Ranked variants of a minibinder against a HIT domain-containing protein

The target is a HIT domain-containing protein from Bacteria candidate phyla.

Target sequence: MCIFCKIISGEIPSYKIWENDKFIAILDIFPNCKGQTLLIPKKHYESDLFNIHDKELYKDVILATDDVVQLLKAKLNVQRVGMIMEGMGVNHLHIKLYPMHGIEEDWKQNIGGEQVFFEEYPGYLTTEIGEQADFQDLANIQRQIKE

Starting minibinder sequence: SSNSRIRRRIKGMGIMIHENEGEPKIAVIIAVRDENGRVQTKYAVAPSDDYDKLLEALKEEFDDEDAEDVLEIVKEAIEEHGLELGQSVGKNFN

Computed backbone of the complex, before any changes:
Amino acid sequence: MCIFCKIISGEIPSYKIWENDKFIAILDIFPNCKGQTLLIPKKHYESDLFNIHDKELYKDVILATDDVVQLLKAKLNVQRVGMIMEGMGVNHLHIKLYPMHGIEEDWKQNIGGEQVFFEEYPGYLTTEIGEQADFQDLANIQRQIKE
Amino acid sequence: SSNSRIRRRIKGMGIMIHENEGEPKIAVIIAVRDENGRVQTKYAVAPSDDYDKLLEALKEEFDDEDAEDVLEIVKEAIEEHGLELGQSVGKNFN
């Protein structure tokens, strides 16, 4: 039984901020920003949503995410919340939600300064951009995917 | 020991004493680096007055020596902070 199942049963306590019949939302106890939240289905699904092949679940996840995002925006006074599904820490489906403190209501381009590229998954995802791709490499990748 | 190898690998630890279905329990959640430097989350739960069961739960996540050292850390934190039912403490180790 995974840690999220034990949190849902109440065996492990959590800082729950929202719940419906199918999901809970709890504060992450190892946050990298104030109010970082985990949206977790009460039923144990493995963490790769797109390998579950349950279209009702896809809809439920997105609708629950919207409810929690609106709650976070209202209560933390943030204009945006990042949504990430990674799944490599706990093999129980969960959506990570990141309140984006300091972002103004009007959109303005905001790109980090570091350039990164990973040959292999390094244990985390990032939205930092890499260097300009070699266009022949892109053509080769495109061909491989379309074959 | 207070300078055990596992203590150097722990990034942080949450210790929570809470009631679950009328039974006081202790939950320990540990962020720890593996041999490749990646951080993993491990946990153990037991009745709050039963350190033998807490050790058993820790041994499911750690080898015996590390589990005993983690248990020592948990006991120190409980005593230092006077943790009671409904209380919790978080520690960062770096």

Nothing here has been measured: the structures and all effects on binding are a model's predictions.

The first mutant changes N to F at position 20, in the binder's first strand, where the asparagine only grazes target G10 and E11. The mutation is predicted to improve binding, and this mutant becomes the incumbent, the best design so far and the basis for further mutations. F20 rests against both loop residues, probably because its broad ring covers surface that asparagine scarcely reaches.

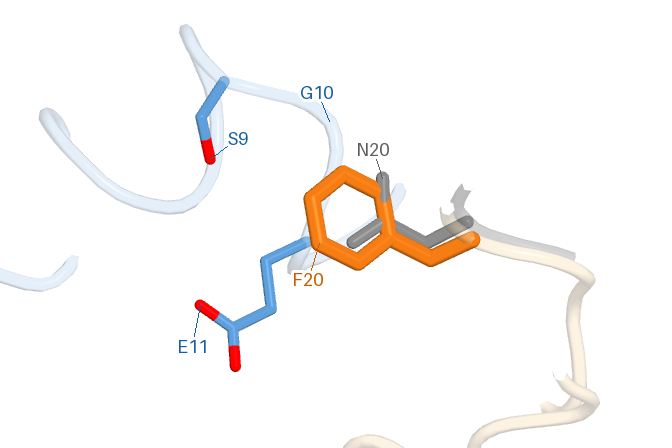
N to F at position 20, with the old side chain in gray, the new one in orange and target S9, G10 and E11 in blue. The close-ups each come from a single predicted structure, whose polar contacts are dashed; the text goes by what most predictions agree on, which may be fewer bonds.

In the third strand, V to K at position 45 replaces a valine lying against target E11 and I12. The mutant ranks far lower, and the model cannot place it reliably on the target. Although lysine could in principle pair with E11, the site appears to need compact nonpolar contact with I12.

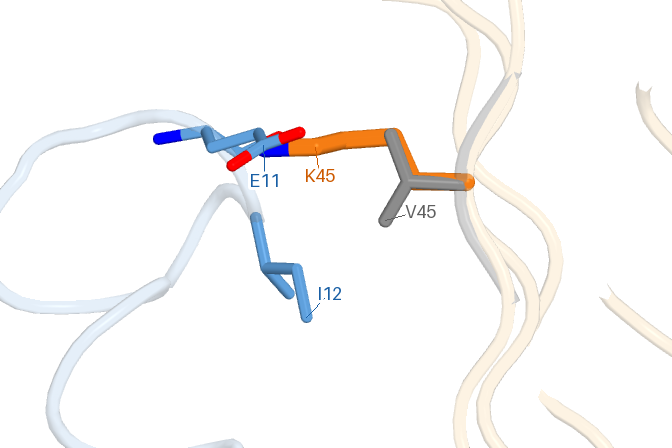
V to K at position 45, overlaid on the incumbent's pose beside target E11 and I12.

Another mutant combines A to F at position 31 with Y to L at position 43. Binder A31 touches target F30, while Y43 meets target C2, I3, K6 and I12 and hydrogen-bonds to the backbone of M1. The pair is expected to hurt badly, and no dependable complex emerges. Crowding at F30 or loss of the tyrosine's contacts could be responsible.

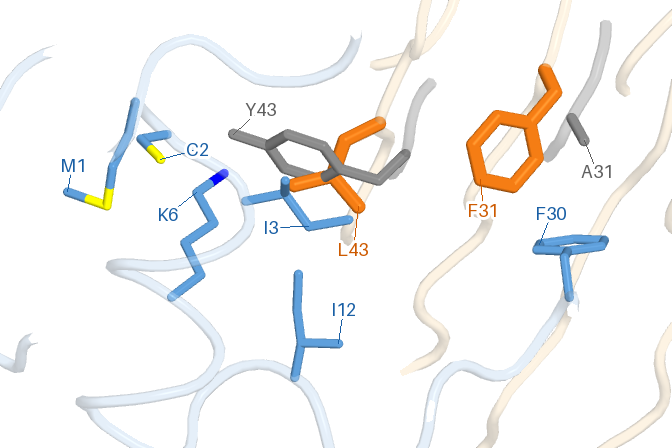
A to F at position 31 and Y to L at position 43, near target M1, I3, K6, I12 and F30.

G to D at position 12 adds a side chain where the binder's first strand just brushes target F30. The modelled interface deteriorates. D12 contacts F30, binder A27 shifts from target I12 to P13, and binder V45 loses E11. A carboxylate is probably a poor neighbor for the nonpolar ring.

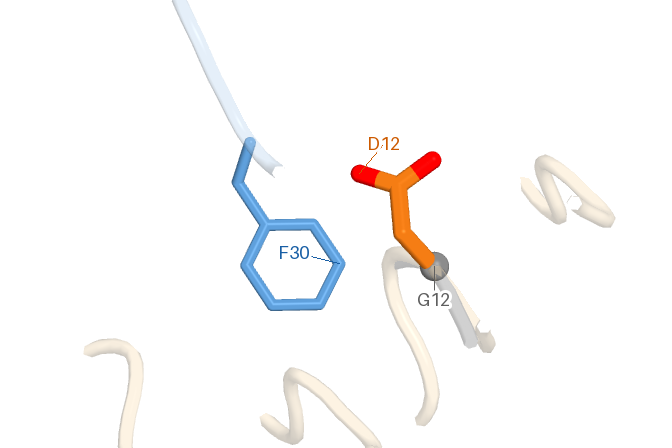
G to D at position 12, beside target F30.

A to V at position 31 enlarges the second-strand alanine that touches target F30. By the model, this mutant is less likely to bind. Valine keeps the same partner, so the contacts do not explain the decline, though room for a branched side chain may be limited.

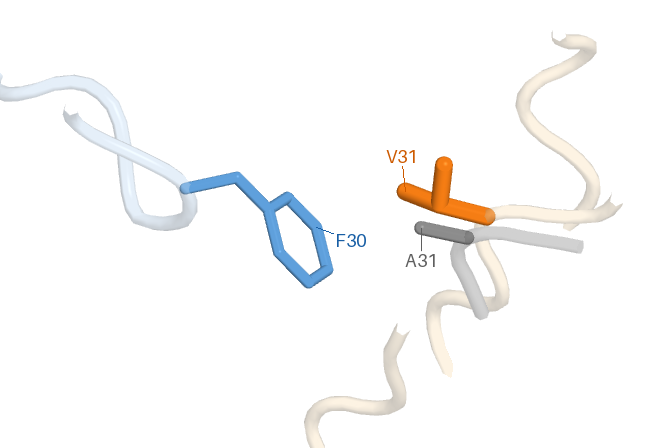
A to V at position 31, beside target F30.

Two third-strand mutations come together, T to I at position 41 and Y to D at position 43. The threonine hardly reaches target I3, and the tyrosine spans M1, C2, I3, K6 and I12. The mutant ranks higher and becomes the incumbent. I41 now lies against target F30, which binder I29 releases. D43 gives up M1 and C2 but keeps I3 and I12 and forms a salt bridge with K6 on the target's helix. The charge pair, the new nonpolar contact or both may account for the gain.

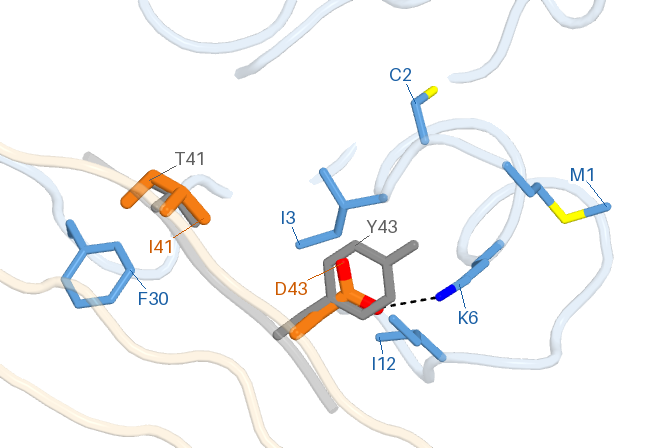
T to I at position 41 and Y to D at position 43, near target I3, K6, I12 and F30.

H to D at position 18 is paired with D to Y at position 43, replacing a histidine that sits on target P13 and the aspartate that pairs with K6. Together they are predicted to impair binding severely, and the binder's placement becomes uncertain. Restoring tyrosine removes the salt bridge, and D18 would bring negative charge near target E11, but the two effects cannot be separated.

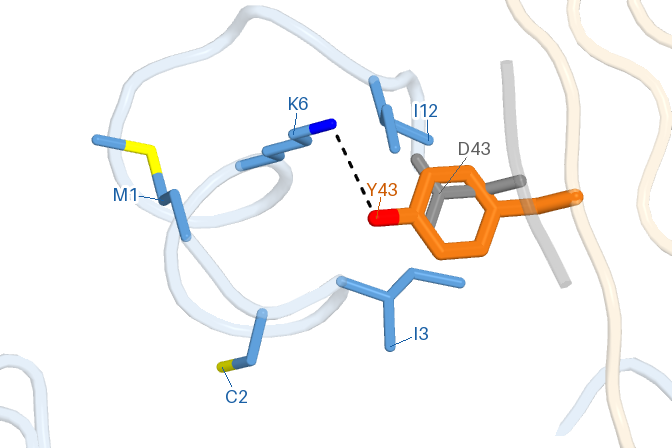
D to Y at position 43, with target M1, C2, I3, K6 and I12.

The same contacts with P13 and K6 are varied by H to Y at position 18 and D to E at position 43. This mutant ranks far below the incumbent. Y18 touches target E11 and P13 and hydrogen-bonds to the E11 backbone, while E43 retains the salt bridge and the I3 and I12 contacts. Binder I29, however, trades target I12 for F30, and V45 loses E11, suggesting that the larger side chains displace the sheet.

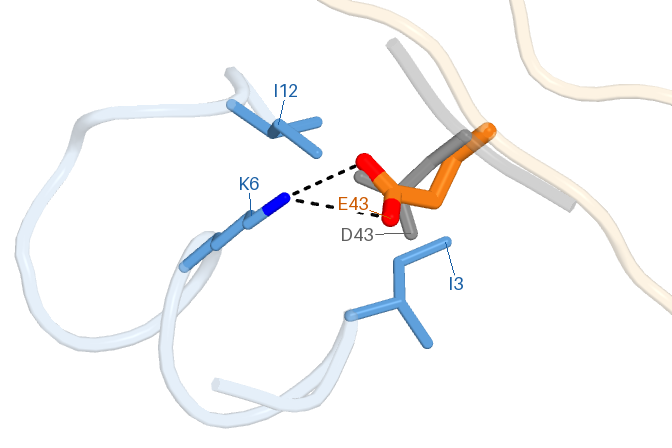
D to E at position 43, with target I3, K6 and I12.

G to R at position 12 accompanies F to V at position 20. The glycine skims target F30, and the phenylalanine covers G10 and E11. The modelled interface deteriorates sharply. R12 reaches F30 and V20 holds only E11, while binder H18 gains target I12 and binder I29 regains F30. Uncovering G10 or placing a bulky charge beside F30 may outweigh these additions.

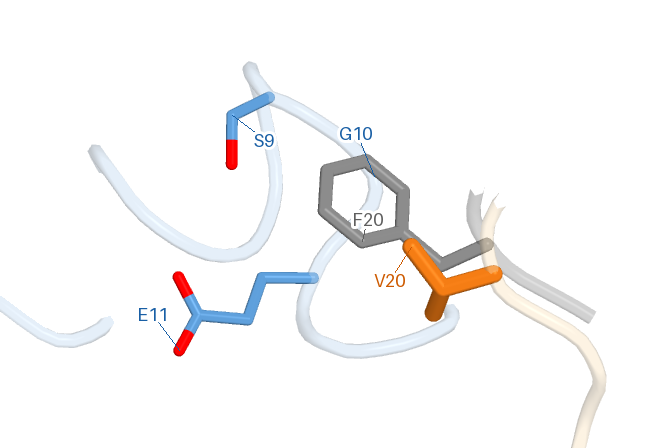
F to V at position 20, with target S9, G10 and E11.

The next mutant carries F to Y at position 20, over target G10 and E11, and A to P at position 27, where alanine touches target I12. The model finds it much less likely to bind and settles on no clear arrangement. Proline lacks a backbone amide hydrogen and could distort the second strand, although this pair alone cannot assign the cause.

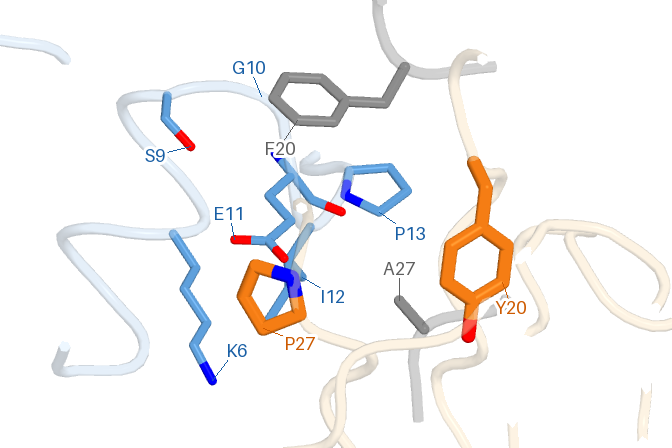
F to Y at position 20 and A to P at position 27, overlaid on the incumbent's pose near target G10, E11, I12 and P13.

On its own, F to Y at position 20 adds a hydroxyl to the ring covering target G10 and E11. The ranking is essentially unchanged, and the incumbent keeps F20. Tyrosine makes the same contacts, and binder I29 picks up F30. Either ring seems acceptable, which points to proline as the problem in the preceding pair.

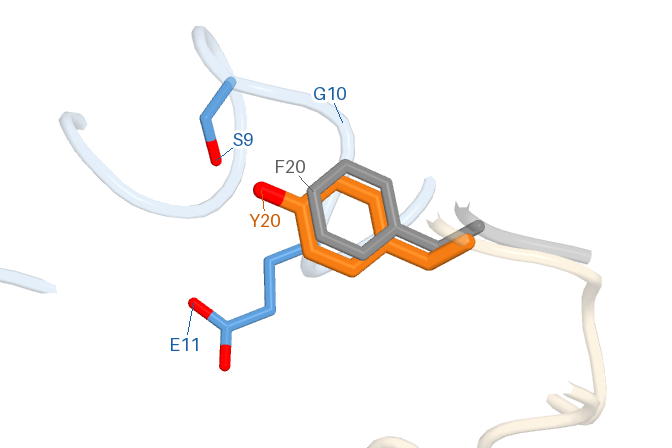
F to Y at position 20, with target S9, G10 and E11.

I to S at position 29 alters a second-strand residue nestled among target I3, I12 and the target's own I29. The mutation is expected to hurt greatly, and it yields no trustworthy bound structure. A small polar serine presumably leaves this hydrophobic cluster unfilled.

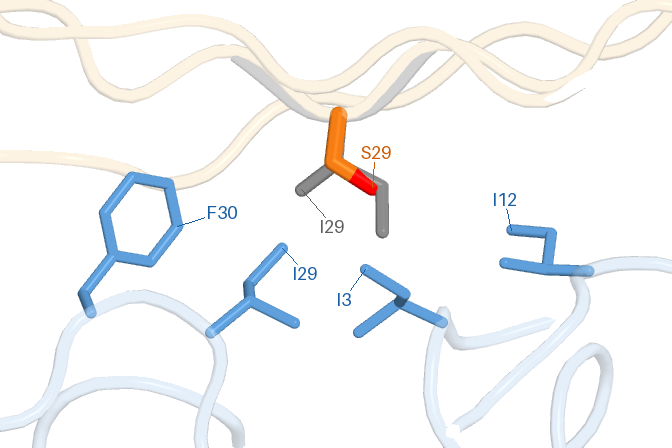
I to S at binder position 29, with target I3, I12, I29 and F30.

H to Y at position 18, now alone, exchanges the ring resting on target P13. The mutant ranks lower. Y18 again touches E11 and P13 and bonds to the E11 backbone, while binder I29 swaps I12 for F30 and V45 loses E11. The tyrosine is thus enough to cause these shifts, which may cost more than its hydrogen bond returns. The steeper fall of the earlier pair suggests that E43 carries an additional penalty.

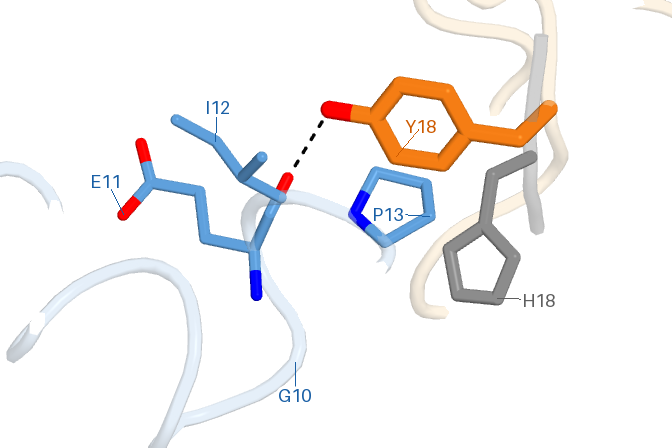
H to Y at position 18, with target G10, E11, I12 and P13.

H to V at position 18 puts a short, branched side chain in place of the histidine on target P13. Predicted binding is strongly impaired, with no well-defined complex. Valine may be too short to cover the proline, and its side chain cannot hydrogen-bond to the loop.

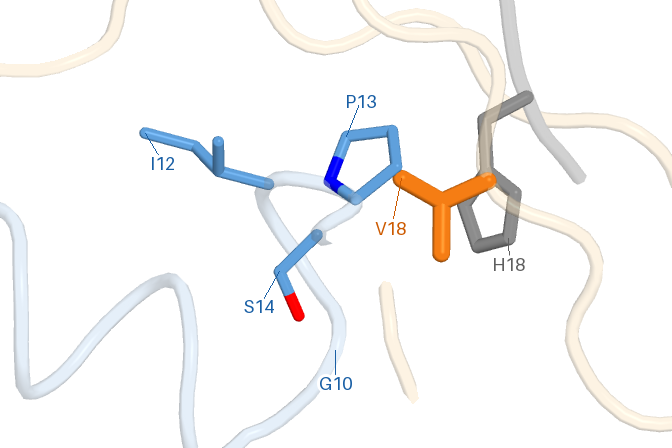
H to V at position 18, overlaid on the incumbent's pose near target G10, I12, P13 and S14.

H to L at position 18 brings a longer aliphatic group to the same P13 contact. It ranks far lower, and its position on the target is unresolved. Since extra length does not compensate, histidine's flat shape or polarity probably matters here.

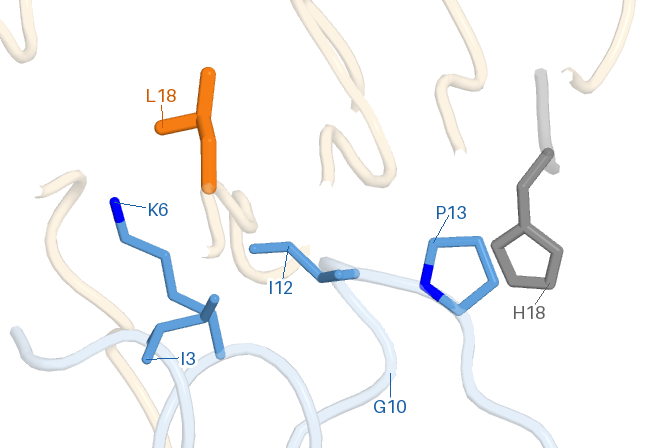
H to L at position 18, overlaid on the incumbent's pose near target G10, I12 and P13.

A to M at position 27 lengthens the small side chain facing target I12. By the model, binding becomes far less likely, and no convincing interface forms. The strand probably approaches the target too closely to admit methionine.

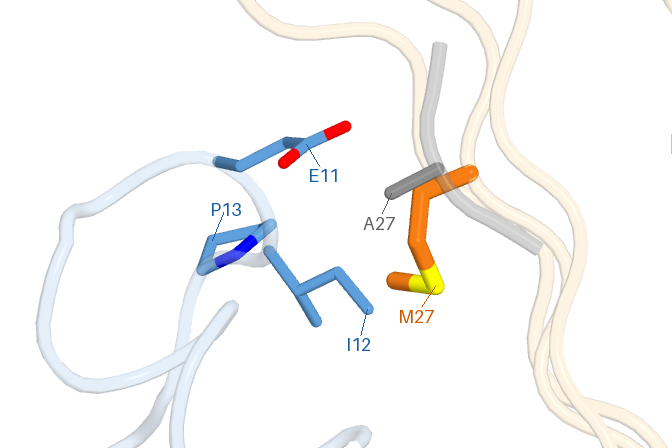
A to M at position 27, with target E11, I12 and P13.

A to E at position 27 introduces a charge at that same I12 contact. This is expected to hurt severely, and the docking is again uncertain. Glutamate may be repelled by target E11, but the methionine result suggests that size alone could suffice.

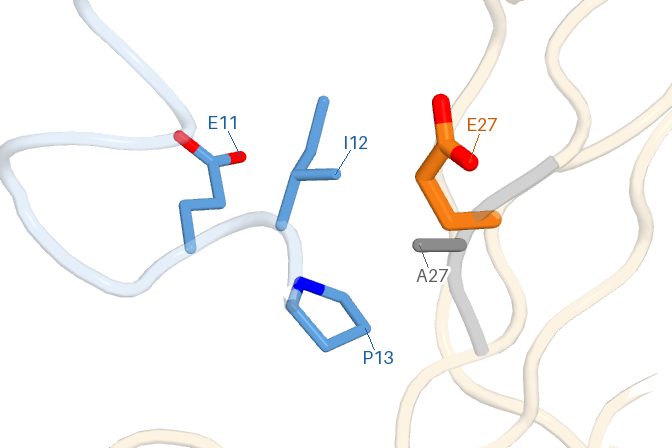
A to E at position 27, with target E11, I12 and P13.

In the first strand, M to W at position 16 replaces a methionine lying on target P13. The modelled interface improves, and the mutant becomes the incumbent. W16 keeps the P13 contact, and neighboring H18 adds one with target E11. A rigid indole plausibly fits the proline ring better than a flexible chain does.

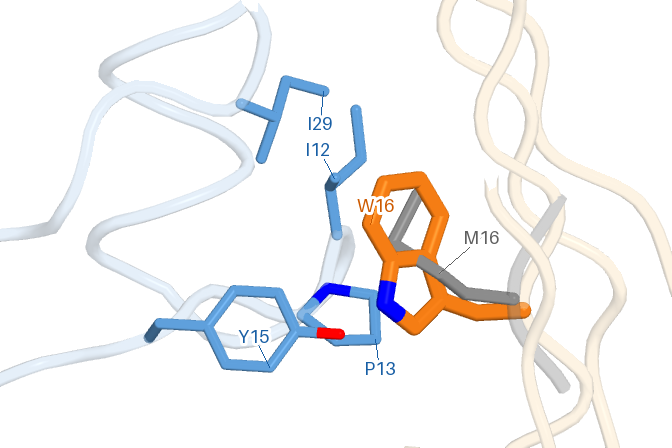
M to W at position 16, with target I12, P13, Y15 and I29.

This mutant is the best overall and ranks far higher than the start. It carries W16, F20, I41 and D43, and its interface is predicted with confidence.

Final sequence: SSNSRIRRRIKGMGIWIHEFEGEPKIAVIIAVRDENGRVQIKDAVAPSDDYDKLLEALKEEFDDEDAEDVLEIVKEAIEEHGLELGQSVGKNFN

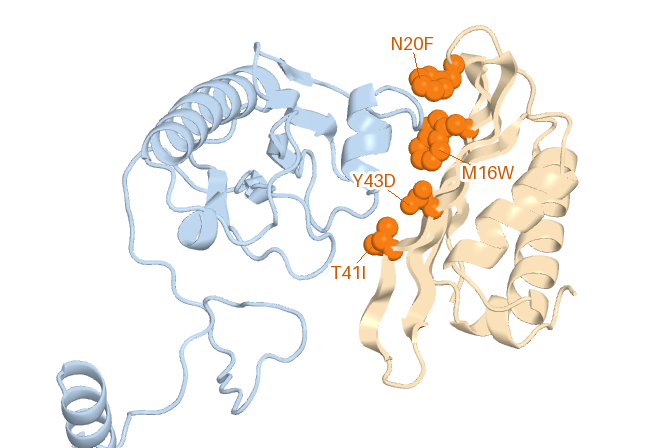
The whole final complex, with the target in pale blue, the binder in pale orange and the side chains that differ from the start as orange spheres.

The predictions favor a binder that lays three strands across the target's G10 to P13 loop, the helical I3 and K6, and the nonpolar I29 and F30. Along the loop they favor rings: tryptophan at binder position 16 on P13, histidine at 18 touching P13 and hydrogen-bonding to the E11 backbone, and phenylalanine or tyrosine at 20 over G10 and E11. At the center they favor isoleucine at 29 in the hydrophobic cluster, valine at 45 against I12, and small alanines at 27 and 31. Isoleucine at 41 on F30 and aspartate at 43 opposite K6 are supported as a pair. Binder R38 also touches target P122, but its contribution is untested.

The changes to avoid, by the model, are long side chains or proline at 27, added bulk at 31, polar or charged replacements at 29 and 45, and a charge in place of glycine at 12. Every mutant that replaces H18 also ranks lower, even when it gains a hydrogen bond.